Client: My target is an EthD domain-containing protein from Hypocreales, possibly just one domain of it. The site is largely helical, with some loop and strand residues, and my binder is a nanobody.

Target sequence: MMKAYYFLWRRTGMDRNEFIDYYEKPHVDLIILNVPKHDDFRRNYPAWDRSNTADPGLPPFDALTAITYESPAKFSEALATFYSQPFNQIVVEDELRFLDRSRMKFVMVDEIIDQVPENEWRPAPVVVEGAKLIRLIRRPAALDAAEFRKAYESLQAPVIRSAVSSFVDYRRNYVRGSDSHNFTTLELQNDLDRHSVVACDLIEELCFASSADADAALRALDSVGVRTPLLTGMLGRSAIICDQRLRAI

Starting nanobody: EVQLLESGGGEVQPGGSLRLSCAASGSTGRVLLMSWYRQAPGKQREWVSTIMGNGFTIYAESVKGRFTISRDNAKNTLYLQMSSLRAEDTAVYYCARIIRDPGNPLLGYQYWGQGTLVTVKP

A model of the two together, with the target as the first chain:
Amino acid sequence: MMKAYYFLWRRTGMDRNEFIDYYEKPHVDLIILNVPKHDDFRRNYPAWDRSNTADPGLPPFDALTAITYESPAKFSEALATFYSQPFNQIVVEDELRFLDRSRMKFVMVDEIIDQVPENEWRPAPVVVEGAKLIRLIRRPAALDAAEFRKAYESLQAPVIRSAVSSFVDYRRNYVRGSDSHNFTTLELQNDLDRHSVVACDLIEELCFASSADADAALRALDSVGVRTPLLTGMLGRSAIICDQRLRAI
Amino acid sequence: EVQLLESGGGEVQPGGSLRLSCAASGSTGRVLLMSWYRQAPGKQREWVSTIMGNGFTIYAESVKGRFTISRDNAKNTLYLQMSSLRAEDTAVYYCARIIRDPGNPLLGYQYWGQGTLVTVKP
Repeated sequence: MMKAYYFLWRRTGMDRNEFIDYYEKPHVDLIILNVPKHDDFRRNYPAWDRSNTADPGLPPFDALTAITYESPAKFSEALATFYSQPFNQIVVEDELRFLDRSRMKFVMVDEIIDQVPENEWRPAPVVVEGAKLIRLIRRPAALDAAEFRKAYESLQAPVIRSAVSSFVDYRRNYVRGSDSHNFTTLELQNDLDRHSVVACDLIEELCFASSADADAALRALDSVGVRTPLLTGMLGRSAIICDQRLRAI
Repeated sequence: EVQLLESGGGEVQPGGSLRLSCAASGSTGRVLLMSWYRQAPGKQREWVSTIMGNGFTIYAESVKGRFTISRDNAKNTLYLQMSSLRAEDTAVYYCARIIRDPGNPLLGYQYWGQGTLVTVKP
């Protein structure tokens, strides 16, 4: 499986409800009709007023979209379709109707589903509004990406699991291809990433049976902290309550 | 005008190795991604590998662990290092690039090379 996230900001002069309505209907219809089958296509809309944002380096986004492809071949086919003409022009012009494309960010991730074997994939459950929590984490400057993943999986993930045991689904998504969050070391830049790098090494998703459970988990995570000296200096512990949308593909 | 030229194809024994090259010439915009494809006789063209602008590499399952995609930006050249070659790897190999439209930087176009033949003897 291959997974990607898109960080999206709405167009200037558009309110949140107009943004969601355009994304969910005209834009999703365009994608579903023209892009090769995804295994999962989720739009997460932050409820920033119910969220804990501890990272001043991450401006409030309007959507965090997660797309999962069954294979690298399907991902490559989707990219080729996106850049084919006339569809590339059509989709870019449609995005300009509701997005600030100058702020759009794209990351590839390695997904780990908590207590599920790495070679076994399943879709996350559909949950009610306000019953999903997304955390954005930056690694300590002293650790590289591989050291951070190893330390987080062995030392921090068990602490999260114990502290918020009410989740019905828990996923850790480690961001690929970041080196100290500095894209200036890349020889070529992907057009989808051209405007900025998300200062994020881990995107955690927790699903709950109710919004009350998600609110309780938000408070529990505030008290958990960092359990190991190796993770001292871990930043960006934003905990974001999200309204999720899913349309079948 | 962008032109892509593959080289390095030829005949090898099973278990052998080859390195394919794809040199780009002409005026090129910003490259978004580069790929290798192959087409065996009587079959449809299939995707082999991609390297993205941020350096991410992805591989078809049939070649993962045997093939390595890489690039040299100073030479404007894409490579495919093939090892542990098998008879089913016999195909014409094509390189491809997606390049930003210089007239509209929001758009991209896909360009193809002419192909290079790889034959793995049975």

Consultant: Nothing here is measured in a lab: the structures are computed, and each effect is judged from the predicted interface. Numbering runs sequentially along each chain, not by an antibody scheme. Your starting nanobody has no reliable placement on the target.

Client: What does V31T+I98K do, in CDR1 and CDR3?

Consultant: It is predicted to bind worse. Two hydrophobic side chains give way to a polar and a charged one, but neither design docks convincingly, so contacts cannot explain the loss. The start remains the current lead.

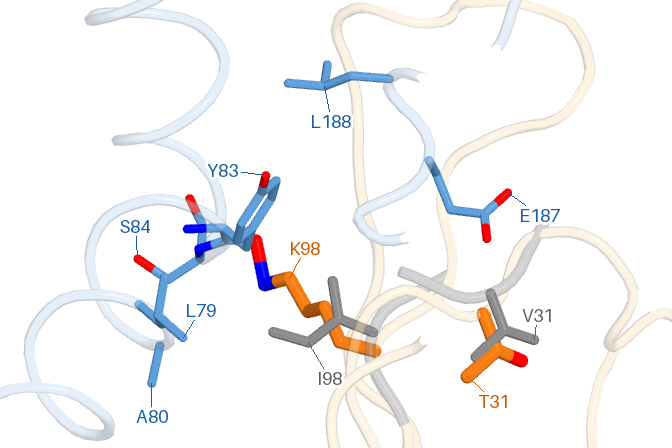
V31T+I98K, with old side chains in gray, new ones in orange, and target residues including Leu79, Tyr83 and Glu187 in blue. In every panel, a dashed line is a polar contact in that particular model; the text goes by what most predictions agree on, which may be fewer bonds.

Client: And I98D alone?

Consultant: That is also expected to be a weaker binder, again with no dependable pose. Both charges appear in losing designs, which may mean that binder position 98 prefers a nonpolar side chain.

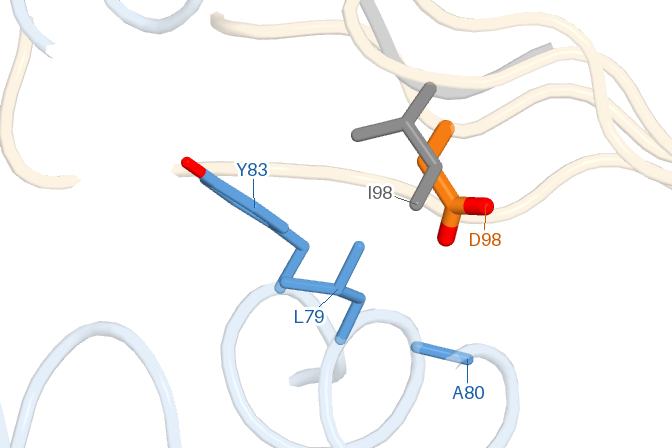
I98D with target Leu79, Ala80 and Tyr83.

Client: How about L107T, further along CDR3?

Consultant: The replacement is predicted to be deleterious. Threonine offers less hydrophobic surface than leucine, though the placement is too uncertain to identify a lost contact.

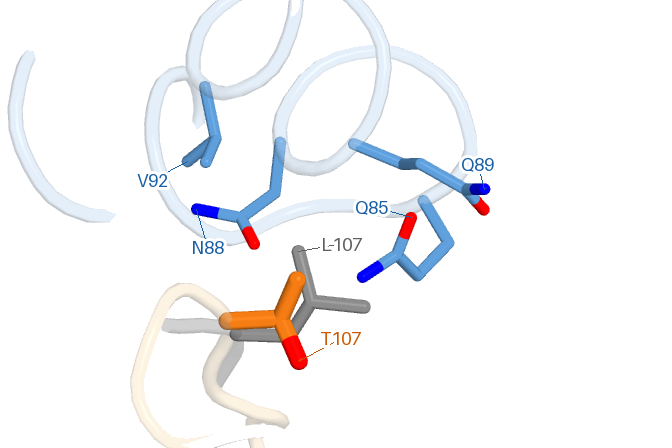
L107T with target Gln85, Asn88, Gln89 and Val92.

Client: What happens with G108P+Y109D?

Consultant: The modelled interface deteriorates. Proline restricts the CDR3 backbone, and aspartate puts a charge in place of an aromatic ring. The pose stays unresolved, and either replacement could be responsible.

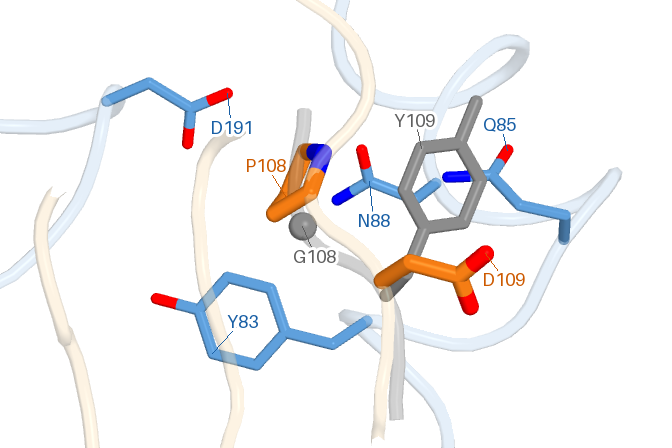
G108P+Y109D with target Tyr83, Gln85, Asn88 and Asp191.

Client: And P105F in the same loop?

Consultant: It is expected to reduce affinity. A backbone constraint goes and a bulky ring arrives, but there are no trustworthy contacts to show which matters.

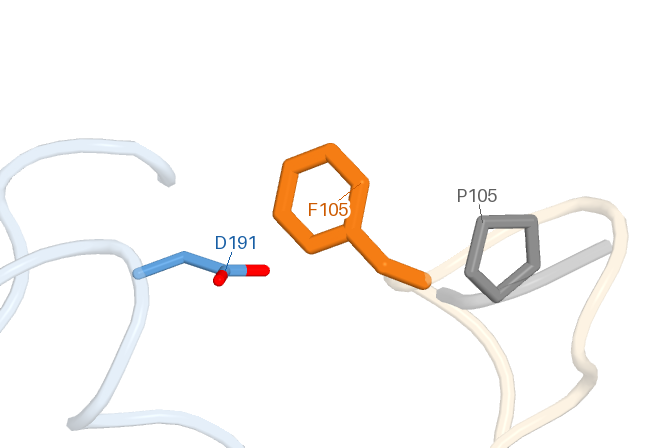
P105F with target Asp191.

Client: What about P105I+L107R?

Consultant: This pair is predicted to bind worse, still without a settled pose. Each position has already fared poorly with a different replacement, so I cannot single one out.

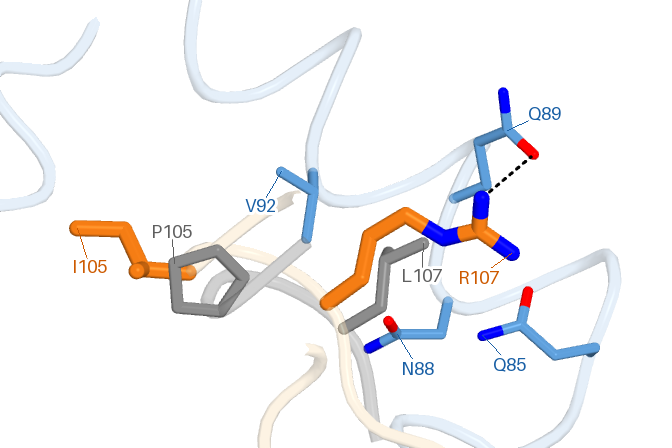
P105I+L107R with target Gln85, Asn88, Gln89 and Val92.

Client: How does I98V+L106R fare?

Consultant: It is expected to be a weaker binder. Both replacements make CDR3 less hydrophobic, a possible cause that the uncertain docking cannot confirm.

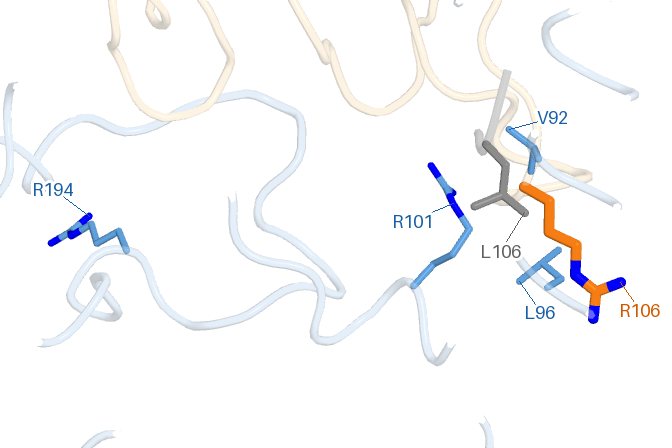
L106R with target Val92, Leu96, Arg101 and Arg194.

Client: What does G53V do in CDR2?

Consultant: This step is predicted to be neutral. Adding a small branched side chain leaves the nanobody without a clear placement, and the current lead is still the starting sequence.

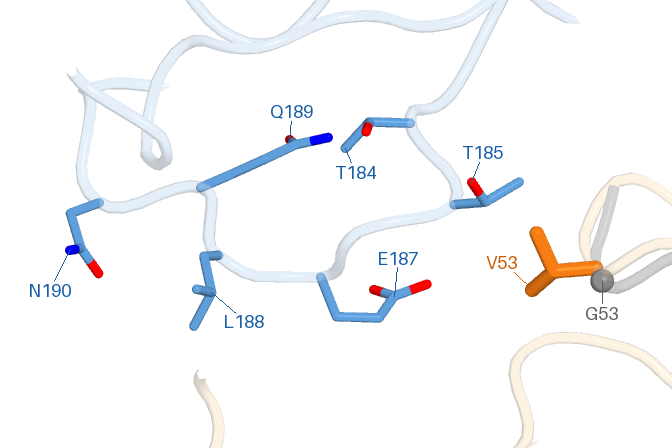
G53V with target residues including Thr185, Glu187 and Leu188.

Client: And G55P, also in CDR2?

Consultant: The modelled interface improves, and this becomes the current lead. The nanobody now takes a defined pose, yet its Pro55 makes no consistent contact with the target. The benefit may be indirect: swapping flexible glycine for proline could hold CDR2 in a shape that suits the site.

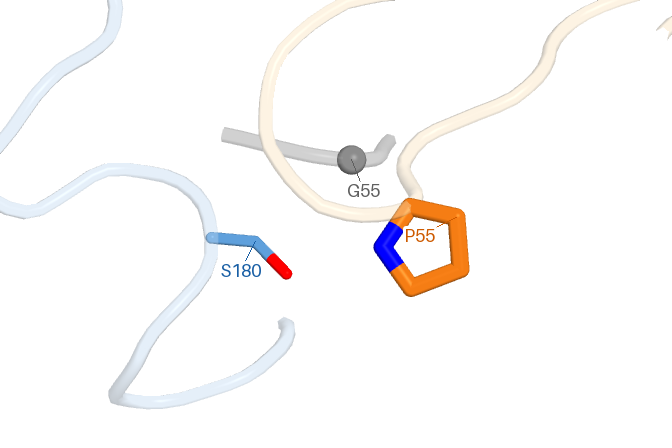
G55P with target Ser180.

Client: With Pro55 in place, what does R30Y+R100H do?

Consultant: It is predicted to bind worse than the current lead. In CDR1, Arg30 forms salt bridges with target Glu187 and Asp191, while Arg100 in CDR3 lies against Glu187 and pairs with its charge. Afterwards, Tyr30 rests on target Leu188 and Gln189, and His100 has no stable partner. Losing positive charge beside this acidic patch probably costs more than the new packing returns, though the two replacements cannot be separated. Both arginines stay.

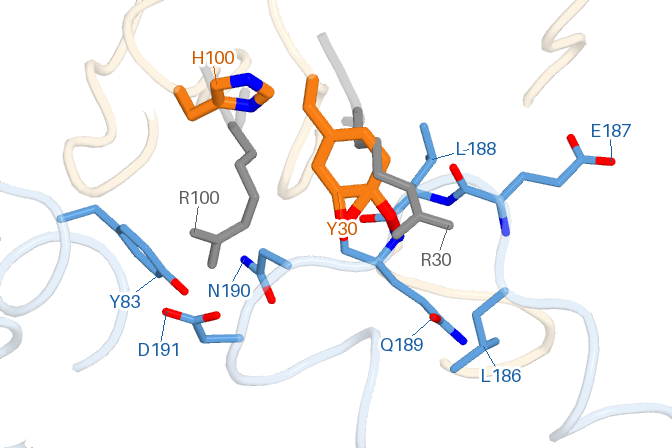
R30Y+R100H with target residues including Glu187, Leu188, Gln189 and Asp191.

Client: What about G108R?

Consultant: It is expected to reduce affinity sharply. The backbone of binder Gly108 hydrogen-bonds to target Gln85 and Asn88, whereas with arginine the nanobody loses its defined pose altogether. I infer that the loop lies too close to the target here to accommodate a long, charged side chain.

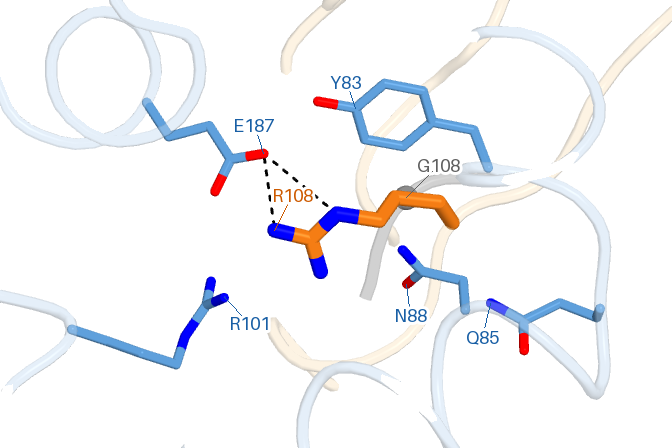
G108R with target residues including Tyr83, Gln85 and Asn88.

Client: And M52Y in CDR2?

Consultant: That is predicted to be strongly deleterious, so the current lead stands. Binder Met52 nestles against target Phe75 and Leu79, and with tyrosine no reliable placement remains. Flexible methionine can mould itself to a hydrophobic helix face, where a rigid ring with a polar tip may not fit.

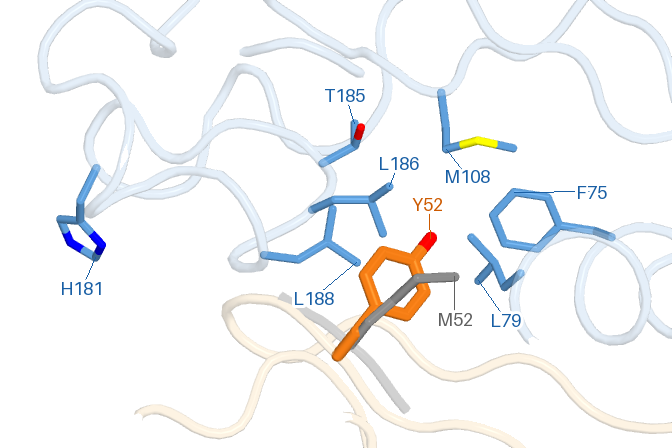
M52Y with target residues including Phe75, Leu79 and Met108.

Client: What comes of N54R+G108S?

Consultant: This design is predicted to bind far better and becomes the current lead. Binder Ser108 keeps the backbone hydrogen bonds to target Gln85 and Asn88 and adds one to the backbone of Tyr83. In CDR2, Asn54 only grazes target Ser180, and Arg54 just brushes Ser180 and Phe183. The pose also shifts, costing binder Arg100 its packing and salt bridge with target Glu187. The serine's new bond is a plausible source of the gain, but this step does not isolate it from Arg54.

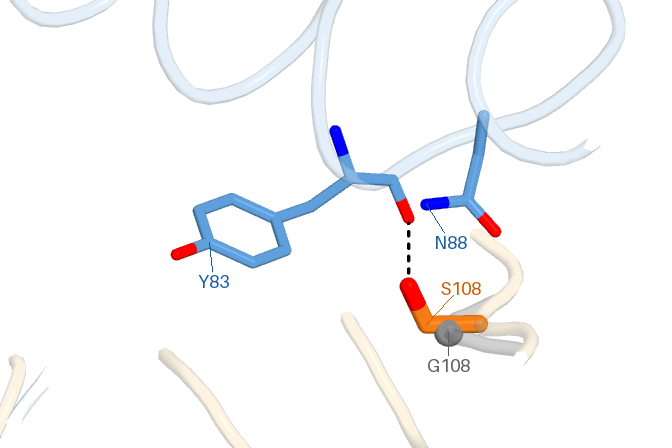
G108S with target Tyr83 and Asn88.

Client: On that background, what does R30I do?

Consultant: Predicted affinity is essentially unchanged, and the replacement is not kept. In the shifted pose, binder Arg30 merely skims target Thr185 and Glu187, and Ile30 finds no lasting contact. With the earlier salt bridges already gone, there seems little to lose.

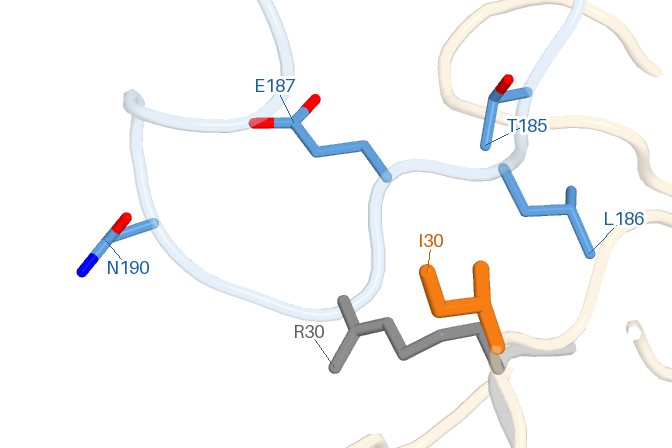
R30I with target Thr185, Leu186, Glu187 and Asn190.

Client: And R30I+S108A together?

Consultant: The modelled interface deteriorates. Binder Ile30 makes only glancing contact with target Asn190. Ala108 keeps the backbone bonds to target Gln85 and Asn88, but leans on Tyr83 instead of hydrogen-bonding to it. The nanobody moves, and its Leu107 comes away from target Val92. Since R30I alone is neutral, the missing serine hydroxyl is the likely cause.

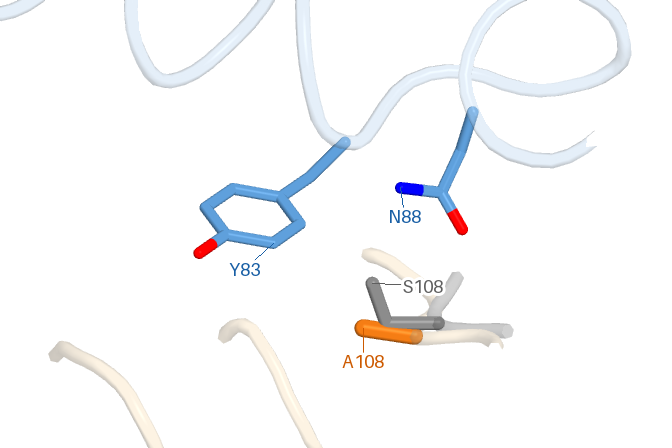
S108A with target Tyr83 and Asn88.

Client: How about I58L in CDR2?

Consultant: It is predicted to be neutral. Binder Ile58 sits against target Phe75, and leucine keeps that contact while also reaching Met2. Elsewhere, binder Thr50 gains a hydrogen bond to target Ser76, and binder Pro55 meets target Gly177. These extra contacts bring no clear advantage, so the current lead keeps Ile58.

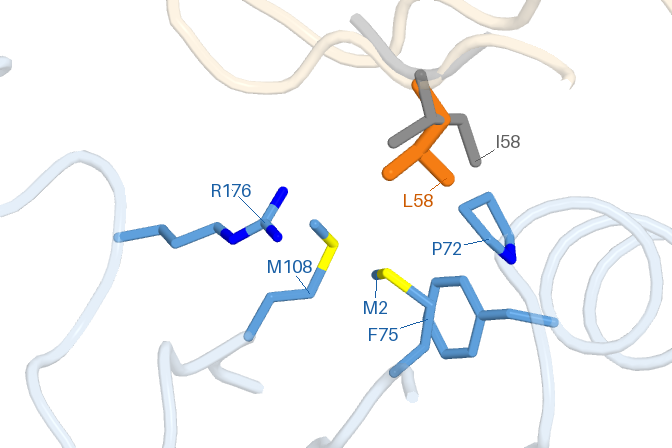
I58L with target residues including Met2, Pro72 and Phe75.

Client: What does S108V do?

Consultant: It is expected to be a much weaker binder. Valine presses against target Tyr83 and Asn88, but the serine's hydrogen bonds to Tyr83, Gln85 and Asn88 all disappear. As the pose shifts, binder Leu107 loses target Gln89 and Val92, and binder Tyr109 loses Gln85. New packing of binder Leu33 on Tyr83 and Pro55 on Gly177 does not compensate. The branched side chain probably pushes CDR3 out of position.

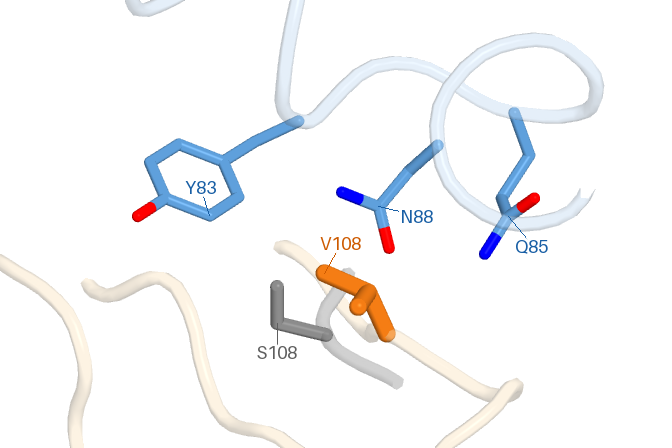
S108V with target Tyr83, Gln85 and Asn88.

Client: Which design is best overall?

Consultant: The one carrying N54R+G55P+G108S. It is predicted to bind far better than the start, and its interface is modelled with confidence.

Final nanobody: EVQLLESGGGEVQPGGSLRLSCAASGSTGRVLLMSWYRQAPGKQREWVSTIMGRPFTIYAESVKGRFTISRDNAKNTLYLQMSSLRAEDTAVYYCARIIRDPGNPLLSYQYWGQGTLVTVKP

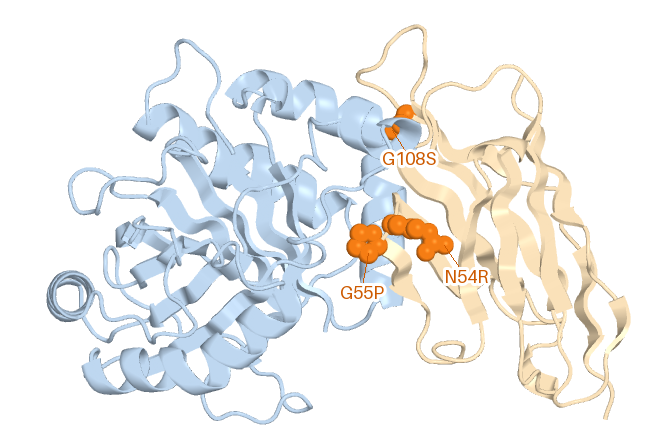
The whole final complex, with the target in pale blue, the binder in pale orange and the side chains changed by N54R+G55P+G108S as orange spheres.

Client: So what does this target want from a binder?

Consultant: The predictions favor a CDR3 that lies close against target Tyr83, Gln85 and Asn88. At binder position 108 that means serine, small and able to hydrogen-bond. Glycine supports the backbone bonds too, but alanine is predicted to be deleterious, and valine and arginine strongly so. Around it, they favor hydrophobic or aromatic side chains: binder Ile98 on target Tyr83, Leu106 on Val92, Leu107 on Gln89 and Val92, and Tyr109 on Gln85. Every design with a polar or charged replacement at those positions is predicted to bind worse, although most carry a second change.

A largely nonpolar surface covers the rest. Binder Leu32 and Leu33 meet target Tyr83 and Leu79 respectively, and binder Phe56 meets Phe183. Framework Trp47 lies across target Pro72, Ala73 and Ser76, hydrogen-bonding to that serine. No step varies those binder residues, while position 58 accepts isoleucine or leucine against target Phe75. Binder Arg100 ends up in a salt bridge with target Asp191, though close to the like charge of target Arg101.

In CDR2, the predictions favor Pro55, probably for loop shape, and Arg54 comes along with its own contribution unresolved. They argue against tyrosine at binder position 52, against replacing Arg30 and Arg100 together, and against trading the hydrogen bonds at position 108 for more packing.